# Tuning a minibinder against dTDP-4-dehydrorhamnose 3,5-epimerase

This site on bacterial dTDP-4-dehydrorhamnose 3,5-epimerase mixes exposed hydrophobic side chains with lysines, arginines and glutamates. The chemical problem is to cover nonpolar surface without leaving nearby charges stripped of water and unpaired. The binder is a 94-residue protein that meets the site with its β-strands.

Target sequence: MIQGVKVKELKVIPDERGRLMEMLRVDDEIFAGFGQVYLTTTNPGVVKAWHLHKQQTDNVVCVAGMIRLGLYDDRKDSPTFGMVNQFFMGVHKPLLVQIPAFVYHGWKCVSQEEALIVNTVTKPYNPENPDEFRLDPHDNHIPLNWERKDG

Starting binder: MIRIKIFKIKEFELDDGEKITSADLIYFEEDGEKYLAFQLLFEKGGKVGSEVYEGEFDDFNIDALIEQIKNPEIAEAFLKAFEKYKDKFKELVK

Computed backbone of the complex, before any changes:
Amino acid sequence: MIQGVKVKELKVIPDERGRLMEMLRVDDEIFAGFGQVYLTTTNPGVVKAWHLHKQQTDNVVCVAGMIRLGLYDDRKDSPTFGMVNQFFMGVHKPLLVQIPAFVYHGWKCVSQEEALIVNTVTKPYNPENPDEFRLDPHDNHIPLNWERKDG
Amino acid sequence: MIRIKIFKIKEFELDDGEKITSADLIYFEEDGEKYLAFQLLFEKGGKVGSEVYEGEFDDFNIDALIEQIKNPEIAEAFLKAFEKYKDKFKELVK
Repeated sequence: MIQGVKVKELKVIPDERGRLMEMLRVDDEIFAGFGQVYLTTTNPGVVKAWHLHKQQTDNVVCVAGMIRLGLYDDRKDSPTFGMVNQFFMGVHKPLLVQIPAFVYHGWKCVSQEEALIVNTVTKPYNPENPDEFRLDPHDNHIPLNWERKDG
Repeated sequence: MIRIKIFKIKEFELDDGEKITSADLIYFEEDGEKYLAFQLLFEKGGKVGSEVYEGEFDDFNIDALIEQIKNPEIAEAFLKAFEKYKDKFKELVK
């Protein structure tokens, strides 16, 4: 696994009214601070990649639908430089994946329903100087192919 | 069509002390192409790791996936899970 990436298996408590799922607590061992939480969505088959942050840590959870999360370690001084990790996660496999700074990440929605992704990050978004850097999802140096039918 | 089904596998421990704390056999398809994945979370010495083995799933051929699994204990767990859910896969690929 890429150095500094953390995984927390999430507990789901269902009842006749719905379900409860805690995501991140301040007393979690992996807790690295709080700056912001936001929701983003992804339609079936859509890829949202590649994103990199230079200062923030992301805590990614898919709360509805399913995604294939991809990570790539672009840190040249990392013992896991050039490593790819993947996670199938969402309503049927609830995980929190913590992604450190300088690790590229993205996901593809692999469910028939829309994927709802909650991202809890350690820095608030600054619209005047965003901590966000991108590569094209398909034309890049990352050894992960999001589109299997493009063969 | 996009479809995903997940079959949970009981946790187990490897001979070297690694504990497989989560294992899932994952079927997914997109536009007629079918795939299997075997996703593991494991713990050794208080550190958490993960592995995902994935291959095309054509005519119940799992060779591409098995060839990726170098640990024979993990390969055995995959084969047992695949056999356990074989009838479910037959229904899914219809």

All structures and effects here are computed, so each verdict comes from a prediction rather than an experiment. Each step mutates the template, meaning the best design so far, and is judged against it. Mutations always refer to the binder.

## Step 1: E33G + L41K

Binder E33 grazes target R148, while L41 rests on target V7 and E9. The predicted effect is negative. G33 has no lasting contact, and K41 hydrogen-bonds to the V7 backbone. Lost leucine packing may be the cost, although glycine could also loosen its strand. New contacts with target Q112 and F88 do not compensate.

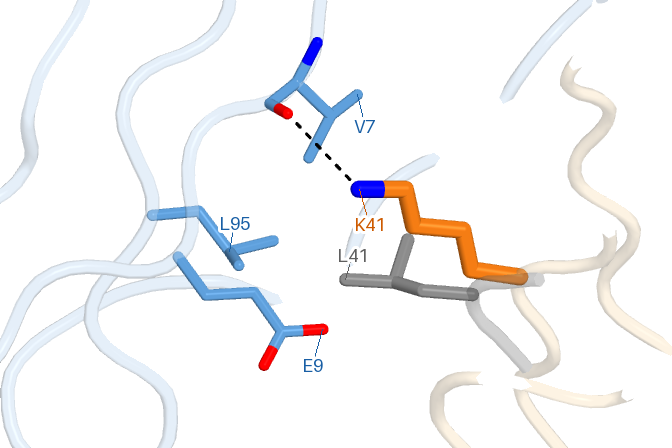
L41K beside target V7, E9 and L95, with the old side chain gray, the new one orange and target residues blue. Only one of the repeated predictions is pictured each time, with dashes for its possible hydrogen bonds; the text follows the consensus of the predictions, so the two can differ.

## Step 2: E56D + D58K

Neither binder E56, on strand 5, nor loop residue D58 touches the target consistently. The pair is predicted to be neutral, and the template stays. The replacements make no steady contact either, which probably explains why.

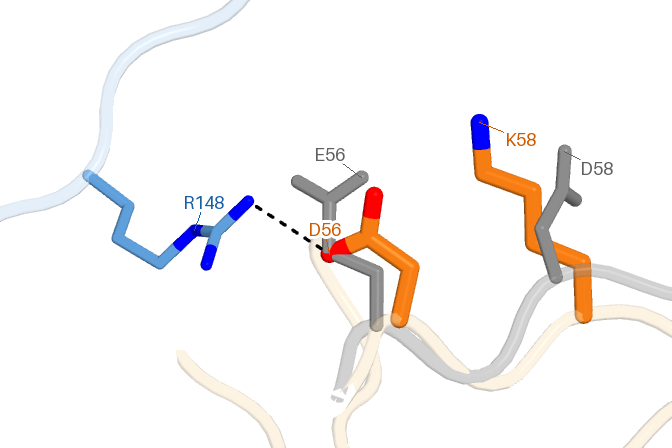
E56D + D58K, shown with target R148.

## Step 3: I6R + L41E

On strand 1, binder I6 lies against target H92, while L41 covers target V7 and E9. The predicted effect is strongly negative. No reliable binding pose emerges, but repulsion is plausible: arginine would sit near target K93, and glutamate near E9.

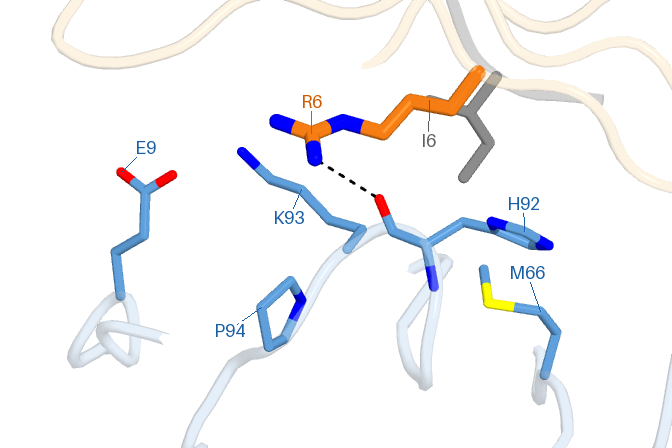
I6R with target M66, H92 and K93.

## Step 4: I2N + G49W

Binder I2 sits on target P44, V110 and S111, and G49 skims target M1. This combination is predicted to be deleterious. W49 now leans on M1, but N2 only brushes its surroundings. The lost isoleucine packing may outweigh what tryptophan adds.

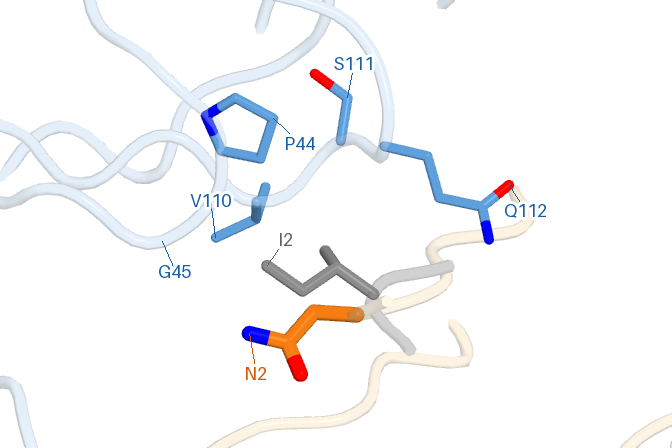
I2N among target P44, G45, V110, S111 and Q112.

## Step 5: I6H + E33W

Binder I6 contacts target H92, and E33 just reaches target R148. The predicted effect is negative. H6 touches target H92 and K93, while W33 hardly engages target D150 and G151. Position 6 may prefer a less polar side chain, though the contacts give no clear explanation.

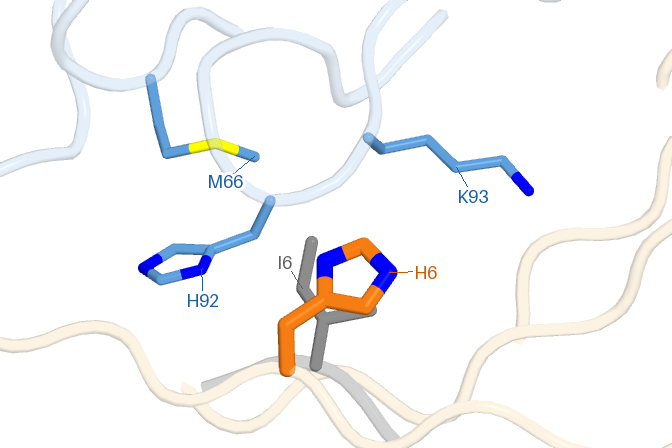
I6H next to target M66, H92 and K93.

## Step 6: I2R + E33A

Binder I2 covers target P44, V110 and S111, whereas E33 has only its glancing contact with target R148. The predicted result is essentially unchanged, so neither mutation is kept. R2 lies along target P44, G45, S111 and Q112 and forms a backbone hydrogen bond with Q112. A33 makes no steady contact. Arginine's long stem may substitute for isoleucine, with any gain offset by its charge near target K108.

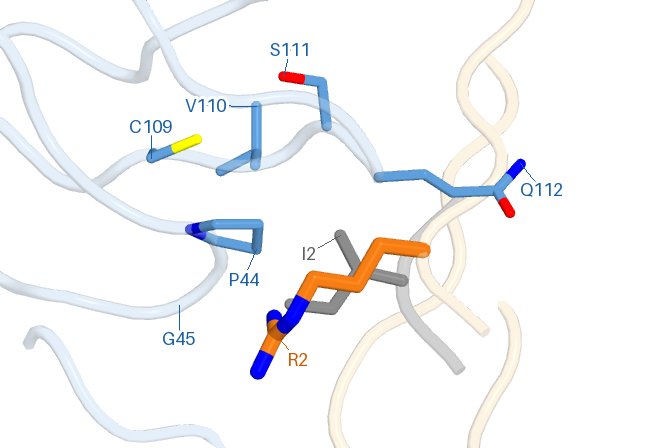
I2R with target P44, G45, V110, S111 and Q112.

## Step 7: Y35W + Q39K

On strand 4, binder Y35 rests against target R148, and Q39 both touches target F88 and hydrogen-bonds to its backbone. The mutations are predicted to be strongly deleterious. The binder can no longer be placed with confidence. Lysine may be a poor substitute for a neutral amide beside F88, or tryptophan may be too bulky.

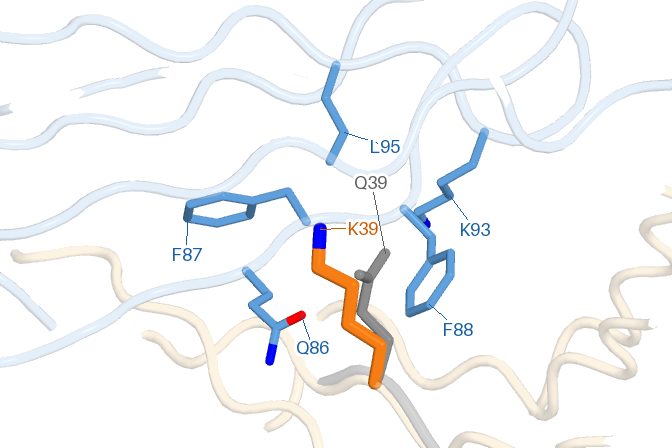
Q39K laid onto the earlier design's pose, with target Q86, F87, F88, K93 and L95.

## Step 8: I4W + I6T

Binder I4 fits against target M66, V110 and S111, and I6 against target H92. The predicted effect is large and negative. W4 reaches target M66, F88, H92 and V110, but T6 scarcely meets H92, and binder I2 loses target P44. Tryptophan may displace the strand, while threonine may be too short and polar.

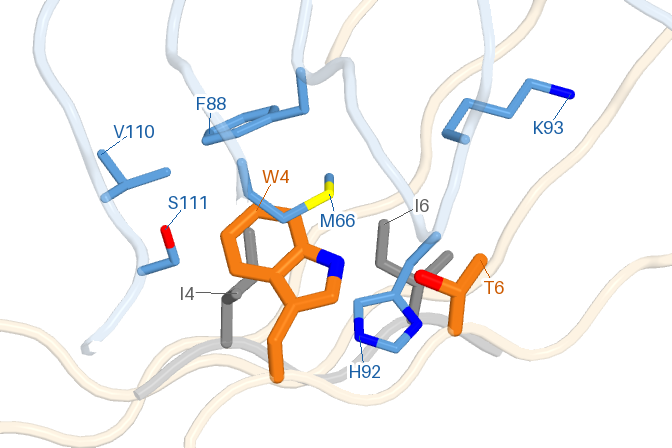
I4W + I6T facing target M66, F88, H92 and V110.

## Step 9: S50I + E54M

On strand 5, binder S50 touches target F87, and E54 forms a salt bridge with target R68. The pair is predicted to be highly deleterious. With no trustworthy pose, the cause is uncertain. Methionine cannot keep the salt bridge, making it a reasonable suspect, but isoleucine may contribute.

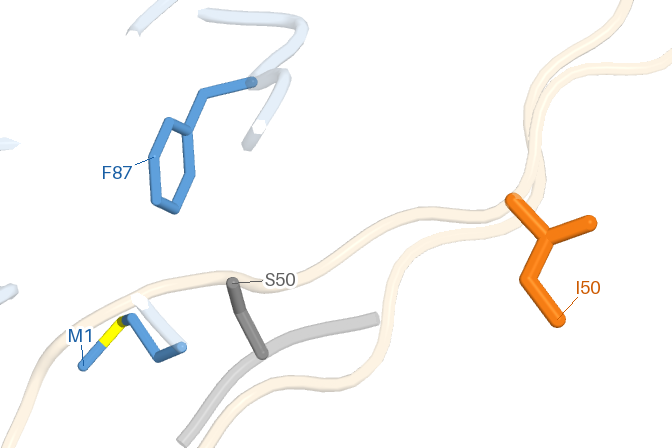
S50I superimposed on the earlier design's pose, beside target M1 and F87.

## Step 10: V48W + E54R

Binder V48 lightly contacts target M1 and V7, while E54 pairs with target R68. The predicted effect is strongly negative. W48 gains no real packing. R54 finds a salt bridge with target D150 but puts positive charge beside R68. Together with step 9, this suggests that position 54 needs an acid.

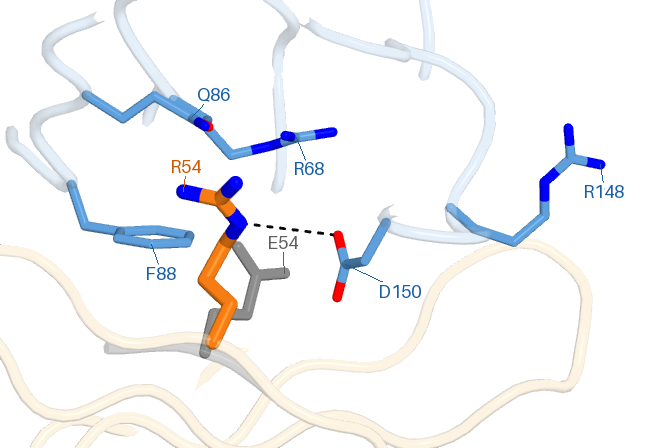
E54R with target R68, Q86, R148 and D150.

## Step 11: F28V + E56D

Binder F28, on strand 3, lies against target F88, and E56 has no steady partner. These mutations are predicted to be beneficial, and both enter the template. V28 only grazes F88, but D56 forms a salt bridge with target R148 and a hydrogen bond to the backbone of target G151. Further contacts appear with target V7, E9 and L95.

E56D made no such contacts alongside D58K in step 2, so context seems to matter. Perhaps the smaller residue at 28 lets the sheet settle and brings the aspartate within reach.

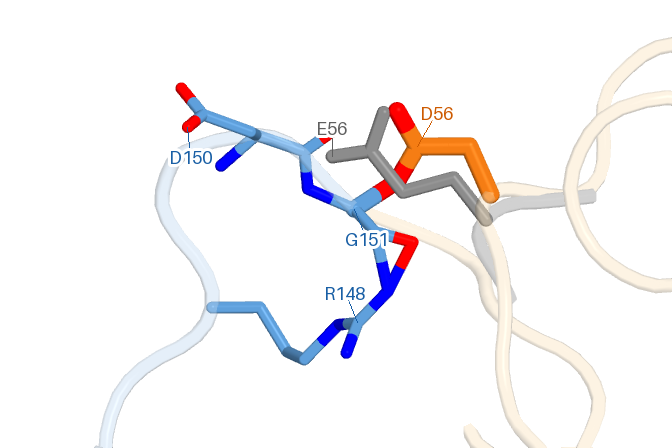
E56D beside target R148, D150 and G151.

## Step 12: E29D + V48L

Binder E29 has no lasting target contact, and V48 now rests on target V7. The predicted effect is neutral, leaving the template as it is. D29 stays unengaged and L48 keeps V7, although contacts elsewhere with target E9 and L95 disappear. Either aliphatic residue seems adequate at 48.

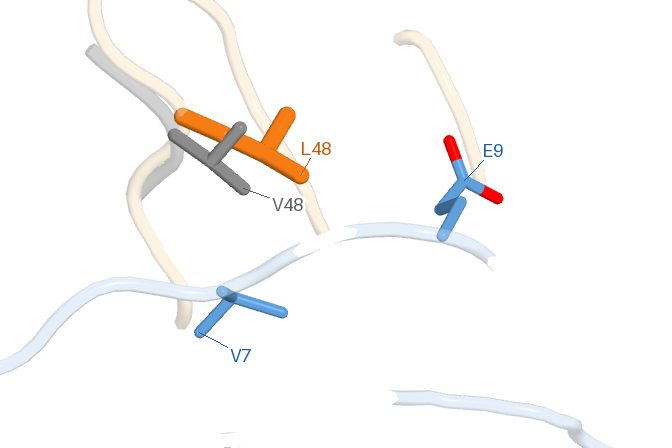
V48L near target V7 and E9.

## Step 13: I6Q + G55Y

In this template, binder I6 touches target M66 and H92, and G55 brushes target R148. A strongly deleterious effect is predicted. Q6 trades both partners for target K93, Y55 finds no steady partner, and binder I4 loses target V110. Weaker hydrophobic packing along strand 1 is a likely cause, though replacing glycine could also matter.

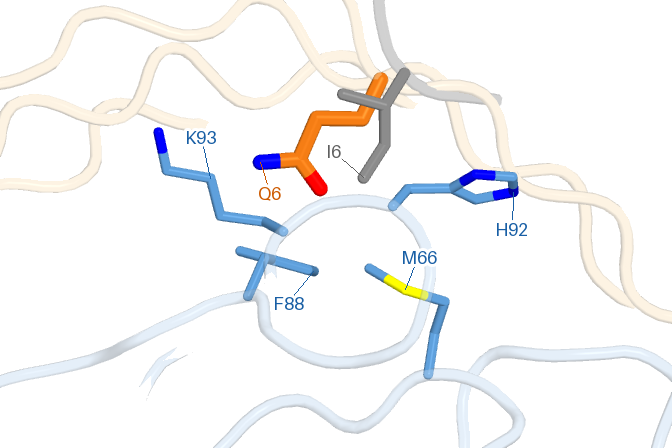
I6Q among target M66, F88, H92 and K93.

## Step 14: I6M + S50V

Binder I6 sits on target M66 and H92, and S50 on target F87. The predicted effect is positive, and both mutations are carried forward. M6 retains both partners and adds target K93, while V50 spans target M1, V7 and F87. Broader nonpolar contact plausibly outweighs lost contacts with target E9 and L95, but neither mutation can be credited alone.

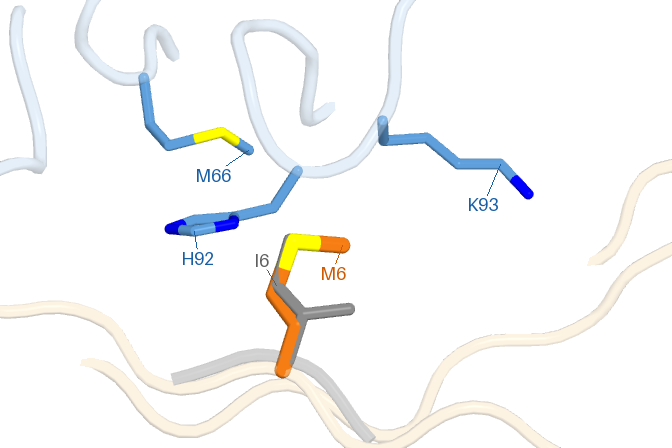
I6M with target M66, H92 and K93.

## Step 15: I4Q + D24P

Binder I4 contacts target M66, V110 and S111, and D24 forms a salt bridge with target K93. The predicted effect is severely negative. There is no dependable pose to inspect. Glutamine would put an amide on a largely nonpolar patch, while proline removes the charge and probably distorts strand 3.

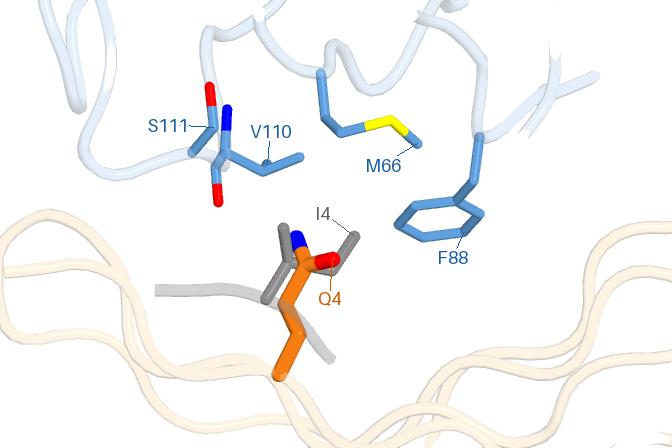
I4Q overlaid on the earlier design's pose, with target M66, F88, V110 and S111.

## Step 16: D24H + Y35F

Binder D24 pairs with target K93, and Y35 lies against target F88 and R148. The change is predicted to be deleterious. H24 still touches K93 but lacks the salt bridge, and F35 keeps R148 but loses F88. Either loss could account for the result.

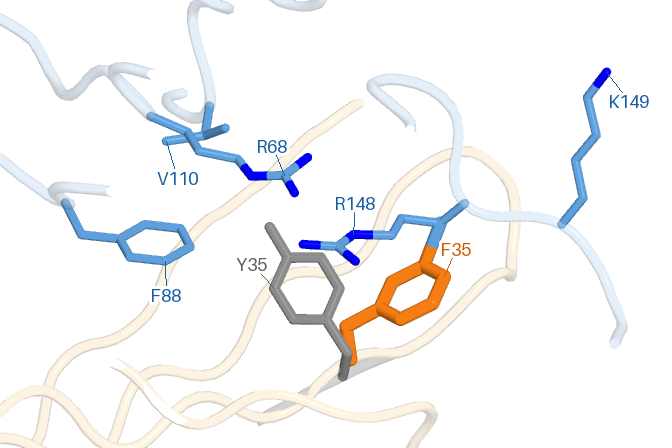
Y35F with target R68, F88, V110, R148 and K149.

## The resulting design

The best design carries I6M + F28V + S50V + E56D. It is predicted to be far better than the starting binder, and its interface is modelled with confidence.

Final binder: MIRIKMFKIKEFELDDGEKITSADLIYVEEDGEKYLAFQLLFEKGGKVGVEVYEGDFDDFNIDALIEQIKNPEIAEAFLKAFEKYKDKFKELVK

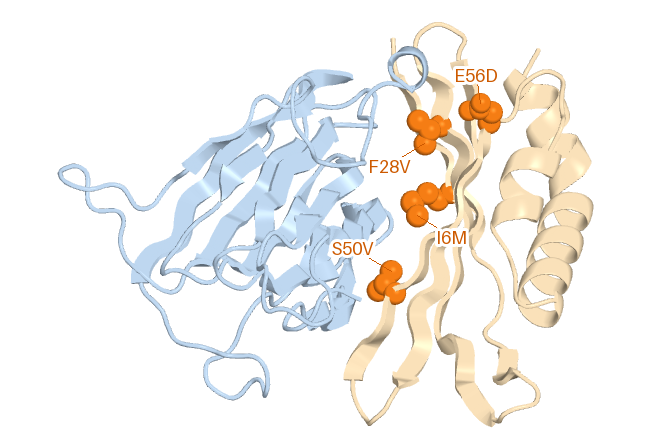
The final complex, with the target pale blue, the binder pale orange and the side chains that differ from the start as orange spheres.

## What this target wants from a binder

Because the mutations come in pairs, preferences at single positions are inferences. The predictions favor moderately sized hydrophobic side chains: isoleucine at binder position 4 against target M66 and V110, methionine at 6 against M66 and H92, and valine at 50 against V7 and F87. Position 2 appears to need packing, from isoleucine or an arginine stem. Binder I26, Y35, A37 and V52 surround target F88, with Q39 bonding to its backbone, and an aromatic at 28 seems unnecessary.

Around that center, they favor acids facing the target's basic residues: binder D24 with target K93, E54 with R68 and R148, and, in the V28 background, D56 with R148. Binder E30 also pairs with target K108, though no step tests it.

The predictions argue against polar residues at 4 and 6, tryptophan at 4, charge at 41, disturbing Y35 and Q39 together, and removing the acids at 24 or 54.